# Tuning a minibinder against a CENP-V/GFA domain protein

The target, a CENP-V/GFA domain-containing protein from Alphaproteobacteria: MTVEEIHKGGCACGEVRYETKGEPQVHAVCHCRYCQLRTGSAFGMGAYFSADKVEFNSGEQTQFKYETVSGNKVTTSFCKKCGSTTNWSIESKMMAGMTAIAVGTFDPPTFWFKVTREIFCRSKAEFIENDIENKFETSASYKPIHKDEPRKTVV

The starting minibinder, 63 residues long: QSSPASRERFREFMEMIDRKVERGEMSPYELMQFFVFEVSGLFDDDQITAIKARLNELIEASQ

Modelled complex:
Amino acid sequence: MTVEEIHKGGCACGEVRYETKGEPQVHAVCHCRYCQLRTGSAFGMGAYFSADKVEFNSGEQTQFKYETVSGNKVTTSFCKKCGSTTNWSIESKMMAGMTAIAVGTFDPPTFWFKVTREIFCRSKAEFIENDIENKFETSASYKPIHKDEPRKTVV
Amino acid sequence: QSSPASRERFREFMEMIDRKVERGEMSPYELMQFFVFEVSGLFDDDQITAIKARLNELIEASQ
Repeated sequence: MTVEEIHKGGCACGEVRYETKGEPQVHAVCHCRYCQLRTGSAFGMGAYFSADKVEFNSGEQTQFKYETVSGNKVTTSFCKKCGSTTNWSIESKMMAGMTAIAVGTFDPPTFWFKVTREIFCRSKAEFIENDIENKFETSASYKPIHKDEPRKTVV
Repeated sequence: QSSPASRERFREFMEMIDRKVERGEMSPYELMQFFVFEVSGLFDDDQITAIKARLNELIEASQ
């Protein structure tokens, strides 16, 4: 019987704390415009776990909800006190039942799993160079319901 | 709805993931990543749900 490894993390002020069990089922560096805006940085990193593998132990969070150009509803959660985004979920068949952890909020060793994929490289900042094996212009599940135009009504 | 070709592609994919895991050629985690990022666009919603369910079963069995 194998014991699943536990990793912990939380927000900058320490109010929000979580634990994860096992490996993420899905993870990537994402260069899409939503990730750039959400982080205020060149890209985002999400690690997706089955929701029953994630436990939030403390802290009050608030939420921001938006819809992607593919019509998927996203709920982002962040610490009510300090504003750190710790997690989000996506209402799509592909991501149903999963909770995404903002990878940078893991306690050290923060980047404890091997990153093998980057997506939405069409929006990748030119100064970024890395050894990630698999690079995608968008992603296989990307199905826009209207033209993908940055900074329209929903970021 | 799904065409005969679409149903055949789905069947072949389901058999392939079972075969890869049985033979130790890919872990269920690697197959989930491959499915999500490389081929999920080939499948309709019902097929995606079934593939995810099977991959989740294989992940739990690997624990």

The binder's second and third helices face a site that includes the target's Q25–A28 strand, its K93–A96 loop, and strand residues R117, I119 and F136. Every structure and outcome here is a computational prediction, not an assay result.

Each trial mutates the reference, meaning the best design so far, and is compared with it.

## Trial 1: Q33E/F37L/E60Y

Binder Q33 hydrogen-bonds to target H27, and E60 pairs with target K53. Binder F37 rests against target V26, H27, A28, R117, I119 and F136. What happens when all three change?

Prediction: The combination is harmful. E33 keeps the H27 bonds and adds a salt bridge to target R117, but L37 reaches only V26 and R117. Y60 trades its salt bridge for hydrogen bonds to target S50 and D52. The lost packing may outweigh these gains.

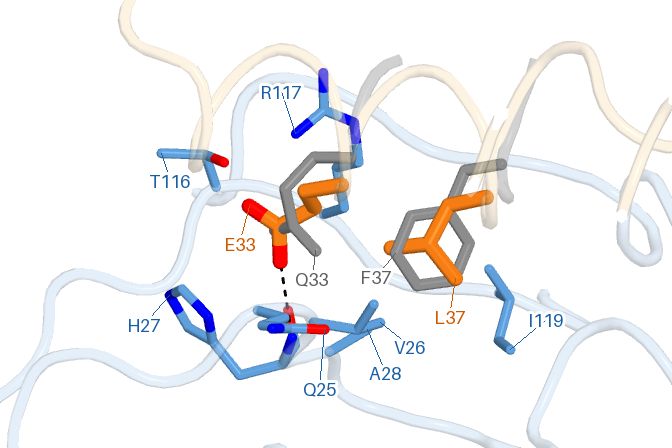
F37L and Q33E near target V26, H27, R117 and I119, with old side chains gray, new ones orange and target residues blue. Only one of the repeated predictions is pictured each time, with dashes for its possible hydrogen bonds; only those that persist from model to model count as bonds in the text.

## Trial 2: Y29R/V36L/G41S

Binder Y29 lies against target E23, P24 and Q25, V36 meets target V26 and M94, and G41 grazes target A140 and K143. How do arginine, leucine and serine fare here?

Prediction: They are very harmful together, leaving no reliable binding arrangement. Losing the ring or crowding position 36 could be responsible.

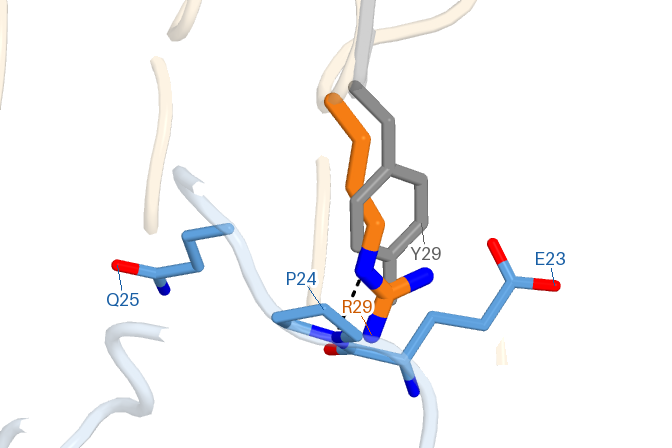
Y29R beside target E23, P24 and Q25.

## Trial 3: G41H

Binder G41 sits at the fringe, near target A140 and K143. What does adding a ring do?

Prediction: The mutation is harmless, with no clear gain, and is not kept. H41 only brushes A140, which probably explains the lack of effect.

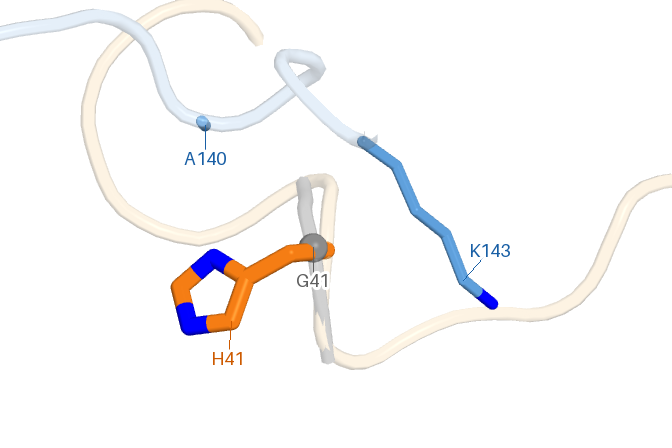
G41H with target A140 and K143.

## Trial 4: F37Y

Binder F37 covers the patch around target V26, A28, I119 and F136. Does a hydroxyl on its ring matter?

Prediction: Tyrosine is harmful. It keeps most of the packing and hydrogen-bonds to the target H27 backbone, but leaves F136. Burying a polar group here may cost more than the bond repays.

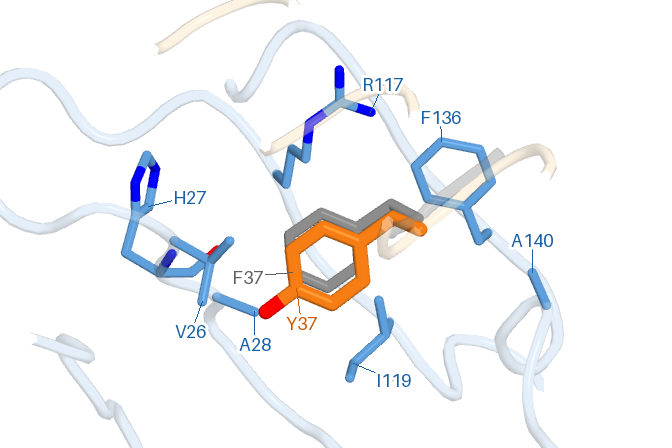
F37Y among target V26, H27, A28, R117, I119 and F136.

## Trial 5: G41W/K52V/N56L

Binder K52 hydrogen-bonds to the backbone of target K93, M94 and A96, while N56 bonds to target Q25. G41 hardly makes contact. What if all three become hydrophobic?

Prediction: This set is very harmful. W41 settles against target A140 and V52 still touches M94, but the hydrogen bonds from 52 and 56 vanish. Binder M32 also leaves Q25. Nonpolar contact seems a poor replacement for those bonds.

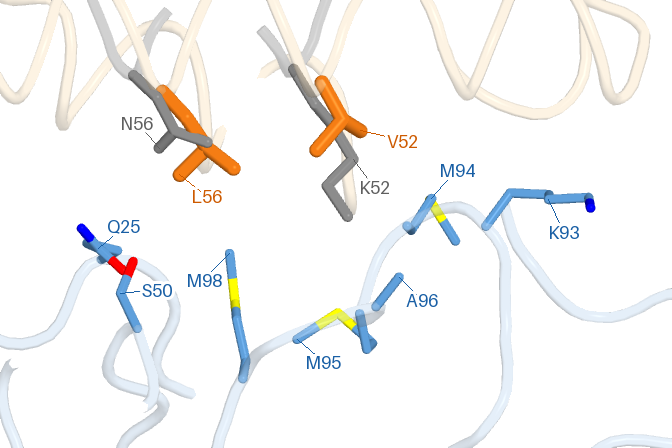
K52V and N56L near target Q25, K93, M94 and A96.

## Trial 6: D45Q

Binder D45 leans against target K93. How does a longer, neutral side chain compare?

Prediction: D45Q is very harmful, and the complex can no longer be modelled with confidence. One packing contact hardly explains this. Aspartate may offer charge attraction to the lysine or stabilize the binder's third helix.

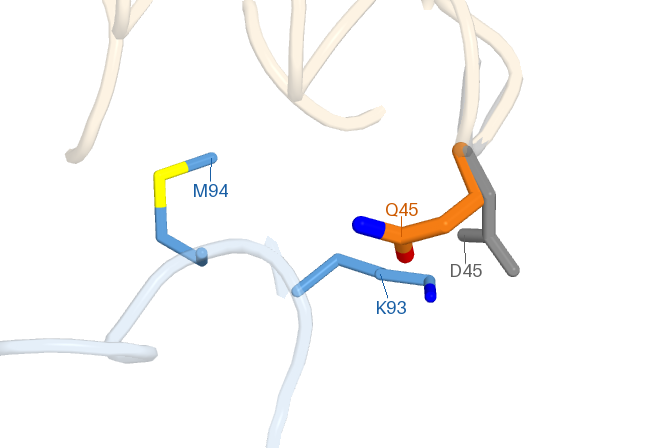
D45Q with target K93 and M94.

## Trial 7: F37H

Binder F37 spans the target surface from V26 to F136. Can histidine do the same job?

Prediction: The swap is very harmful, with no dependable placement of the binder. A smaller, more polar ring probably suits this largely hydrophobic patch poorly.

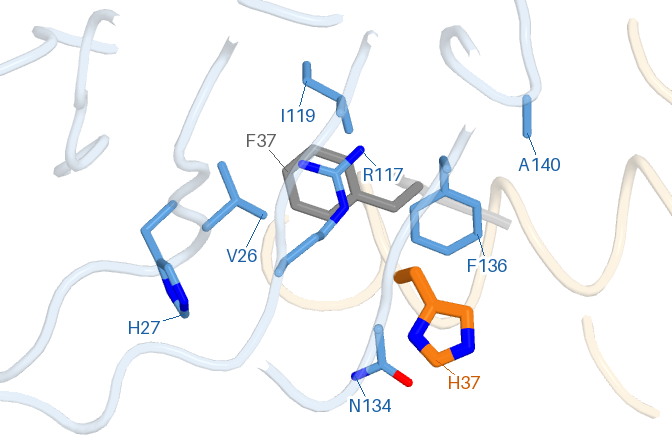
F37H near target V26, H27, R117, I119 and F136.

## Trial 8: S40L/G41H/Q63N

Binder S40 skims target M94, A140 and S141, and G41 is similarly peripheral. Terminal Q63 touches target E4 and bonds through its backbone to target T2. What does changing this trio do?

Prediction: The trio is helpful and becomes the reference. L40 nestles against M94 and S141, N63 hydrogen-bonds to E4, and H41 stays marginal. Binder K52 loses its bond to target K93. Since G41H alone changed little, the gain plausibly comes from L40, N63 or both.

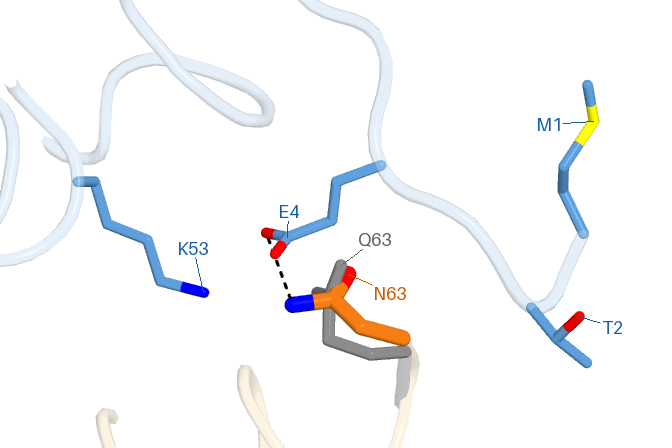
Q63N near target M1, T2, E4 and K53.

## Trial 9: M32L

Binder M32 presses against target Q25. Does a branched side chain behave differently?

Prediction: Leucine proves harmful. It still touches Q25, so the contacts offer no explanation, though methionine's flexibility may allow a closer fit.

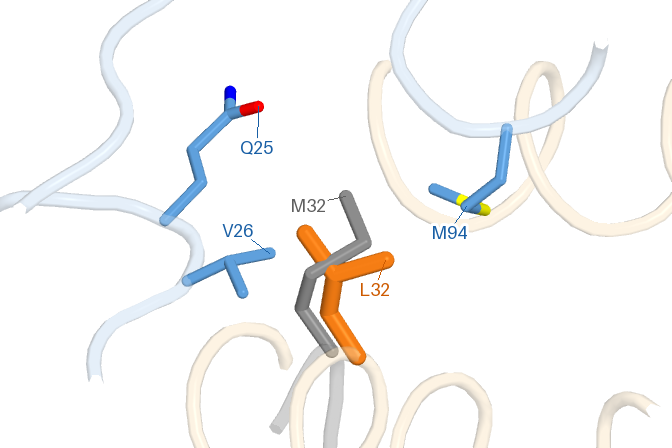
M32L with target Q25, V26 and M94.

## Trial 10: F34Y/F37V/H41W

Binder F34 grazes target R117, and H41 grazes target A140 and K143. F37 now covers target V26, H27, A28, R117 and I119. What if the outer two grow while 37 shrinks?

Prediction: The result is harmful. Y34 remains peripheral, and both V37 and W41 form backbone hydrogen bonds with A140. However, V37 packs only against target R117 and F136, and uncovering the V26–A28 strand is a likely cost.

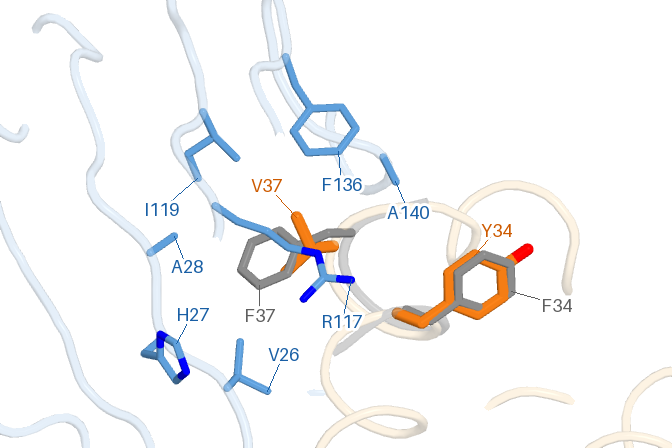
F37V and F34Y near target V26, A28, R117, F136 and A140.

## Trial 11: F34Y/L40S/N56R

Binder F34 is just within reach of target R117, L40 contacts target M94 and S141, and N56 bonds to target Q25. How do these replacements fare?

Prediction: Together they are harmful. Y34 adds no contact, S40 gives up leucine's packing, and R56 switches from Q25 to the target A96 backbone. Either loss could matter, even though binder K52 regains its bond to target K93.

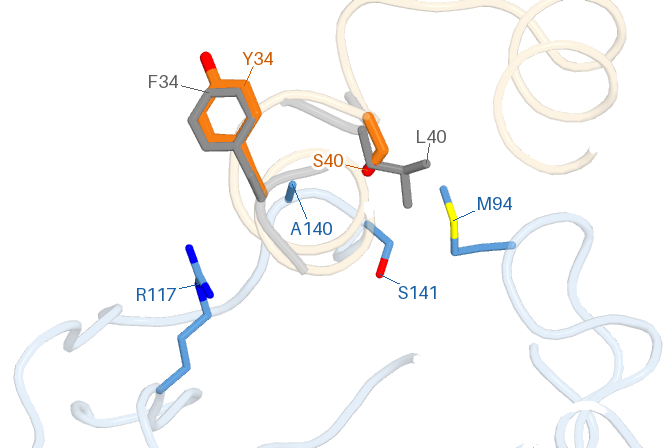
L40S and F34Y with target M94, R117, A140 and S141.

## Trial 12: L40F

Binder L40 fits against target M94 and S141. What does an aromatic ring do there?

Prediction: L40F is harmful. It keeps both partners, and binder K52 again bonds to target K93, so the contacts do not account for the decline. Leucine's shape may simply fit better.

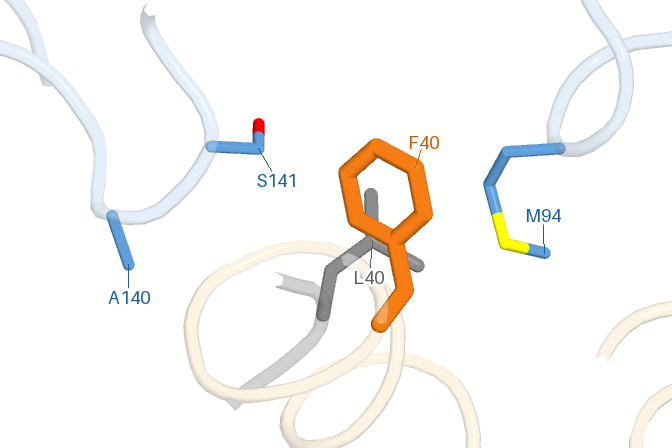
L40F beside target M94, A140 and S141.

## Trial 13: Y29L/E38D/V39L

Binder Y29 covers the target's E23–Q25 stretch, E38 pairs with target R117 and touches F136, and V39 skims target A140. What follows from changing their shapes?

Prediction: These mutations are harmful as a group. D38 preserves both contacts, but L29 misses target P24 and L39 makes no lasting contact. Losing an aromatic ring against proline is one possible cause.

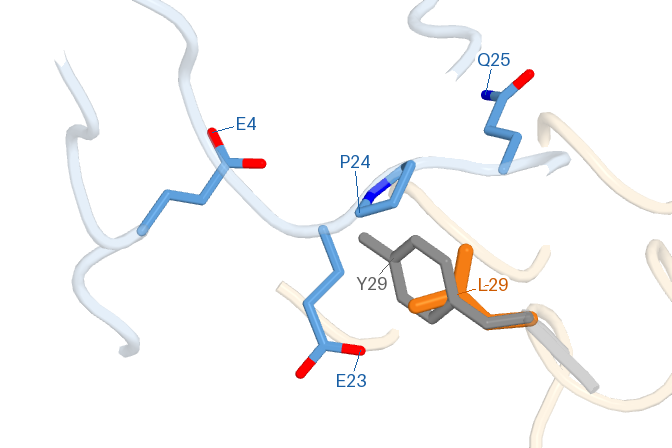
Y29L near target E4, E23, P24 and Q25.

## Trial 14: K52E

Binder K52 touches target M94 and hydrogen-bonds to the backbone of M94 and A96. What does reversing its charge do?

Prediction: The reversal is very harmful, and no trustworthy complex emerges. Lysine can donate hydrogen bonds to backbone carbonyls, whereas glutamate cannot and probably repels them.

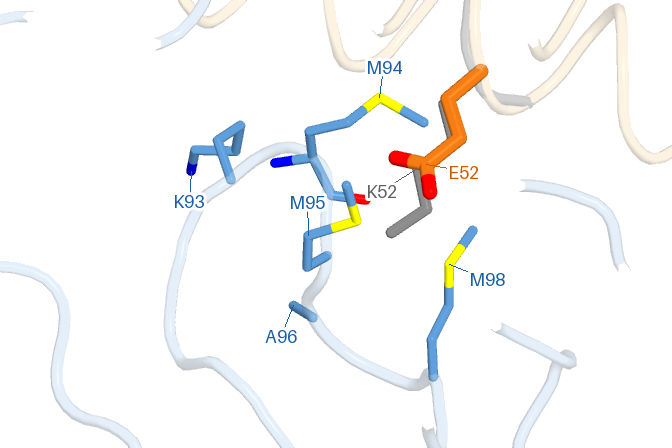
K52E with target K93, M94, M95 and A96.

## Trial 15: N56Q

Binder N56 hydrogen-bonds to target Q25. Does an extra methylene make a difference?

Prediction: N56Q is helpful and joins the reference. The Q25 bond remains and no new partner appears. Glutamine may reach it more comfortably, or better stabilize the helix.

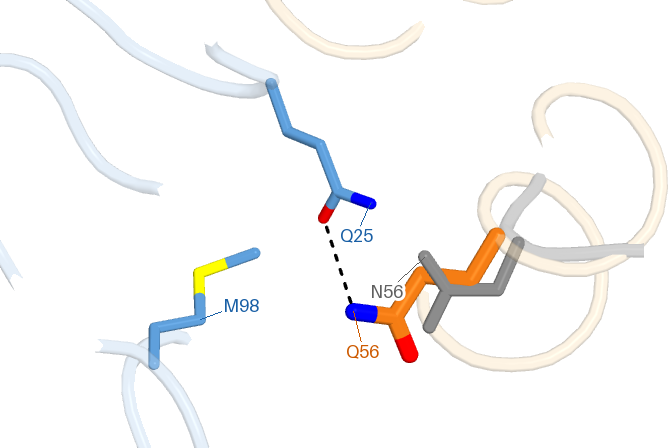
N56Q with target Q25 and M98.

## Trial 16: F37E/E38D/E60K

Binder F37 covers the patch around target V26 and I119. Binder E38 pairs with target R117, while E60 pairs with target K53 but also lies near the target's acidic E4. How does rearranging the charges play out?

Prediction: The set is very harmful, leaving the binder's position uncertain. An acid on the hydrophobic patch and a lysine facing K53 are both plausible causes.

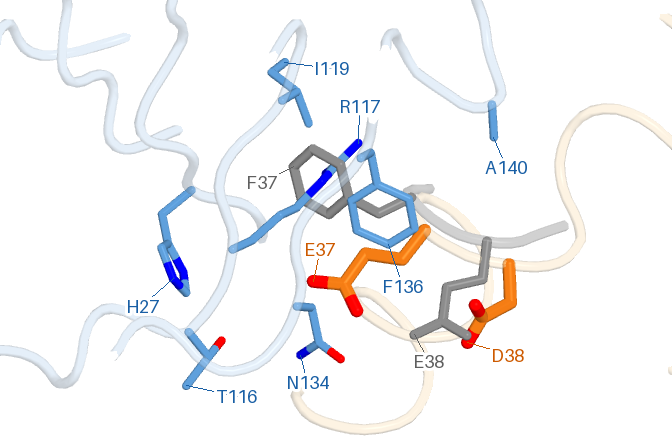
F37E and E38D near target H27, R117, I119 and F136.

## The final design

The best design carries S40L/G41H/N56Q/Q63N: QSSPASRERFREFMEMIDRKVERGEMSPYELMQFFVFEVLHLFDDDQITAIKARLQELIEASN

It is predicted to be far better than the start, with a confidently modelled interface.

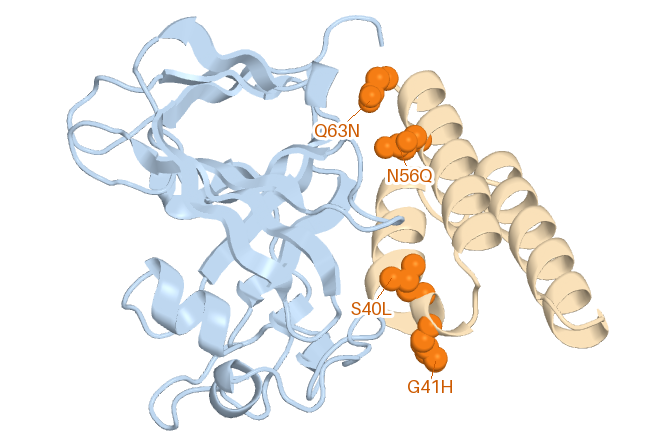
The final complex, with the target pale blue, the binder pale orange and the changed side chains as orange spheres.

## What this target wants

The predictions favor phenylalanine at binder position 37, over target V26, A28 and I119. Every design replacing it fares worse, including those with tyrosine or histidine alone. Around target M94, binder F35, V36, L40 and I48 supply hydrophobic packing, with leucine preferred to phenylalanine at 40. At binder position 32, methionine does better than leucine.

Among the binder's polar residues, the predictions favor lysine at 52 for the target's loop backbone, aspartate at 45 beside target K93, and glutamine at 56 for target Q25. Binder Y29, Q33, E38, E60 and N63 complete the modelled interface, though none was tested alone. Position 41 accepts glycine or histidine.

The changes to avoid, by these predictions, are shrinking the side chain at 37 or making it polar, putting an acid at 52, and replacing D45 with glutamine.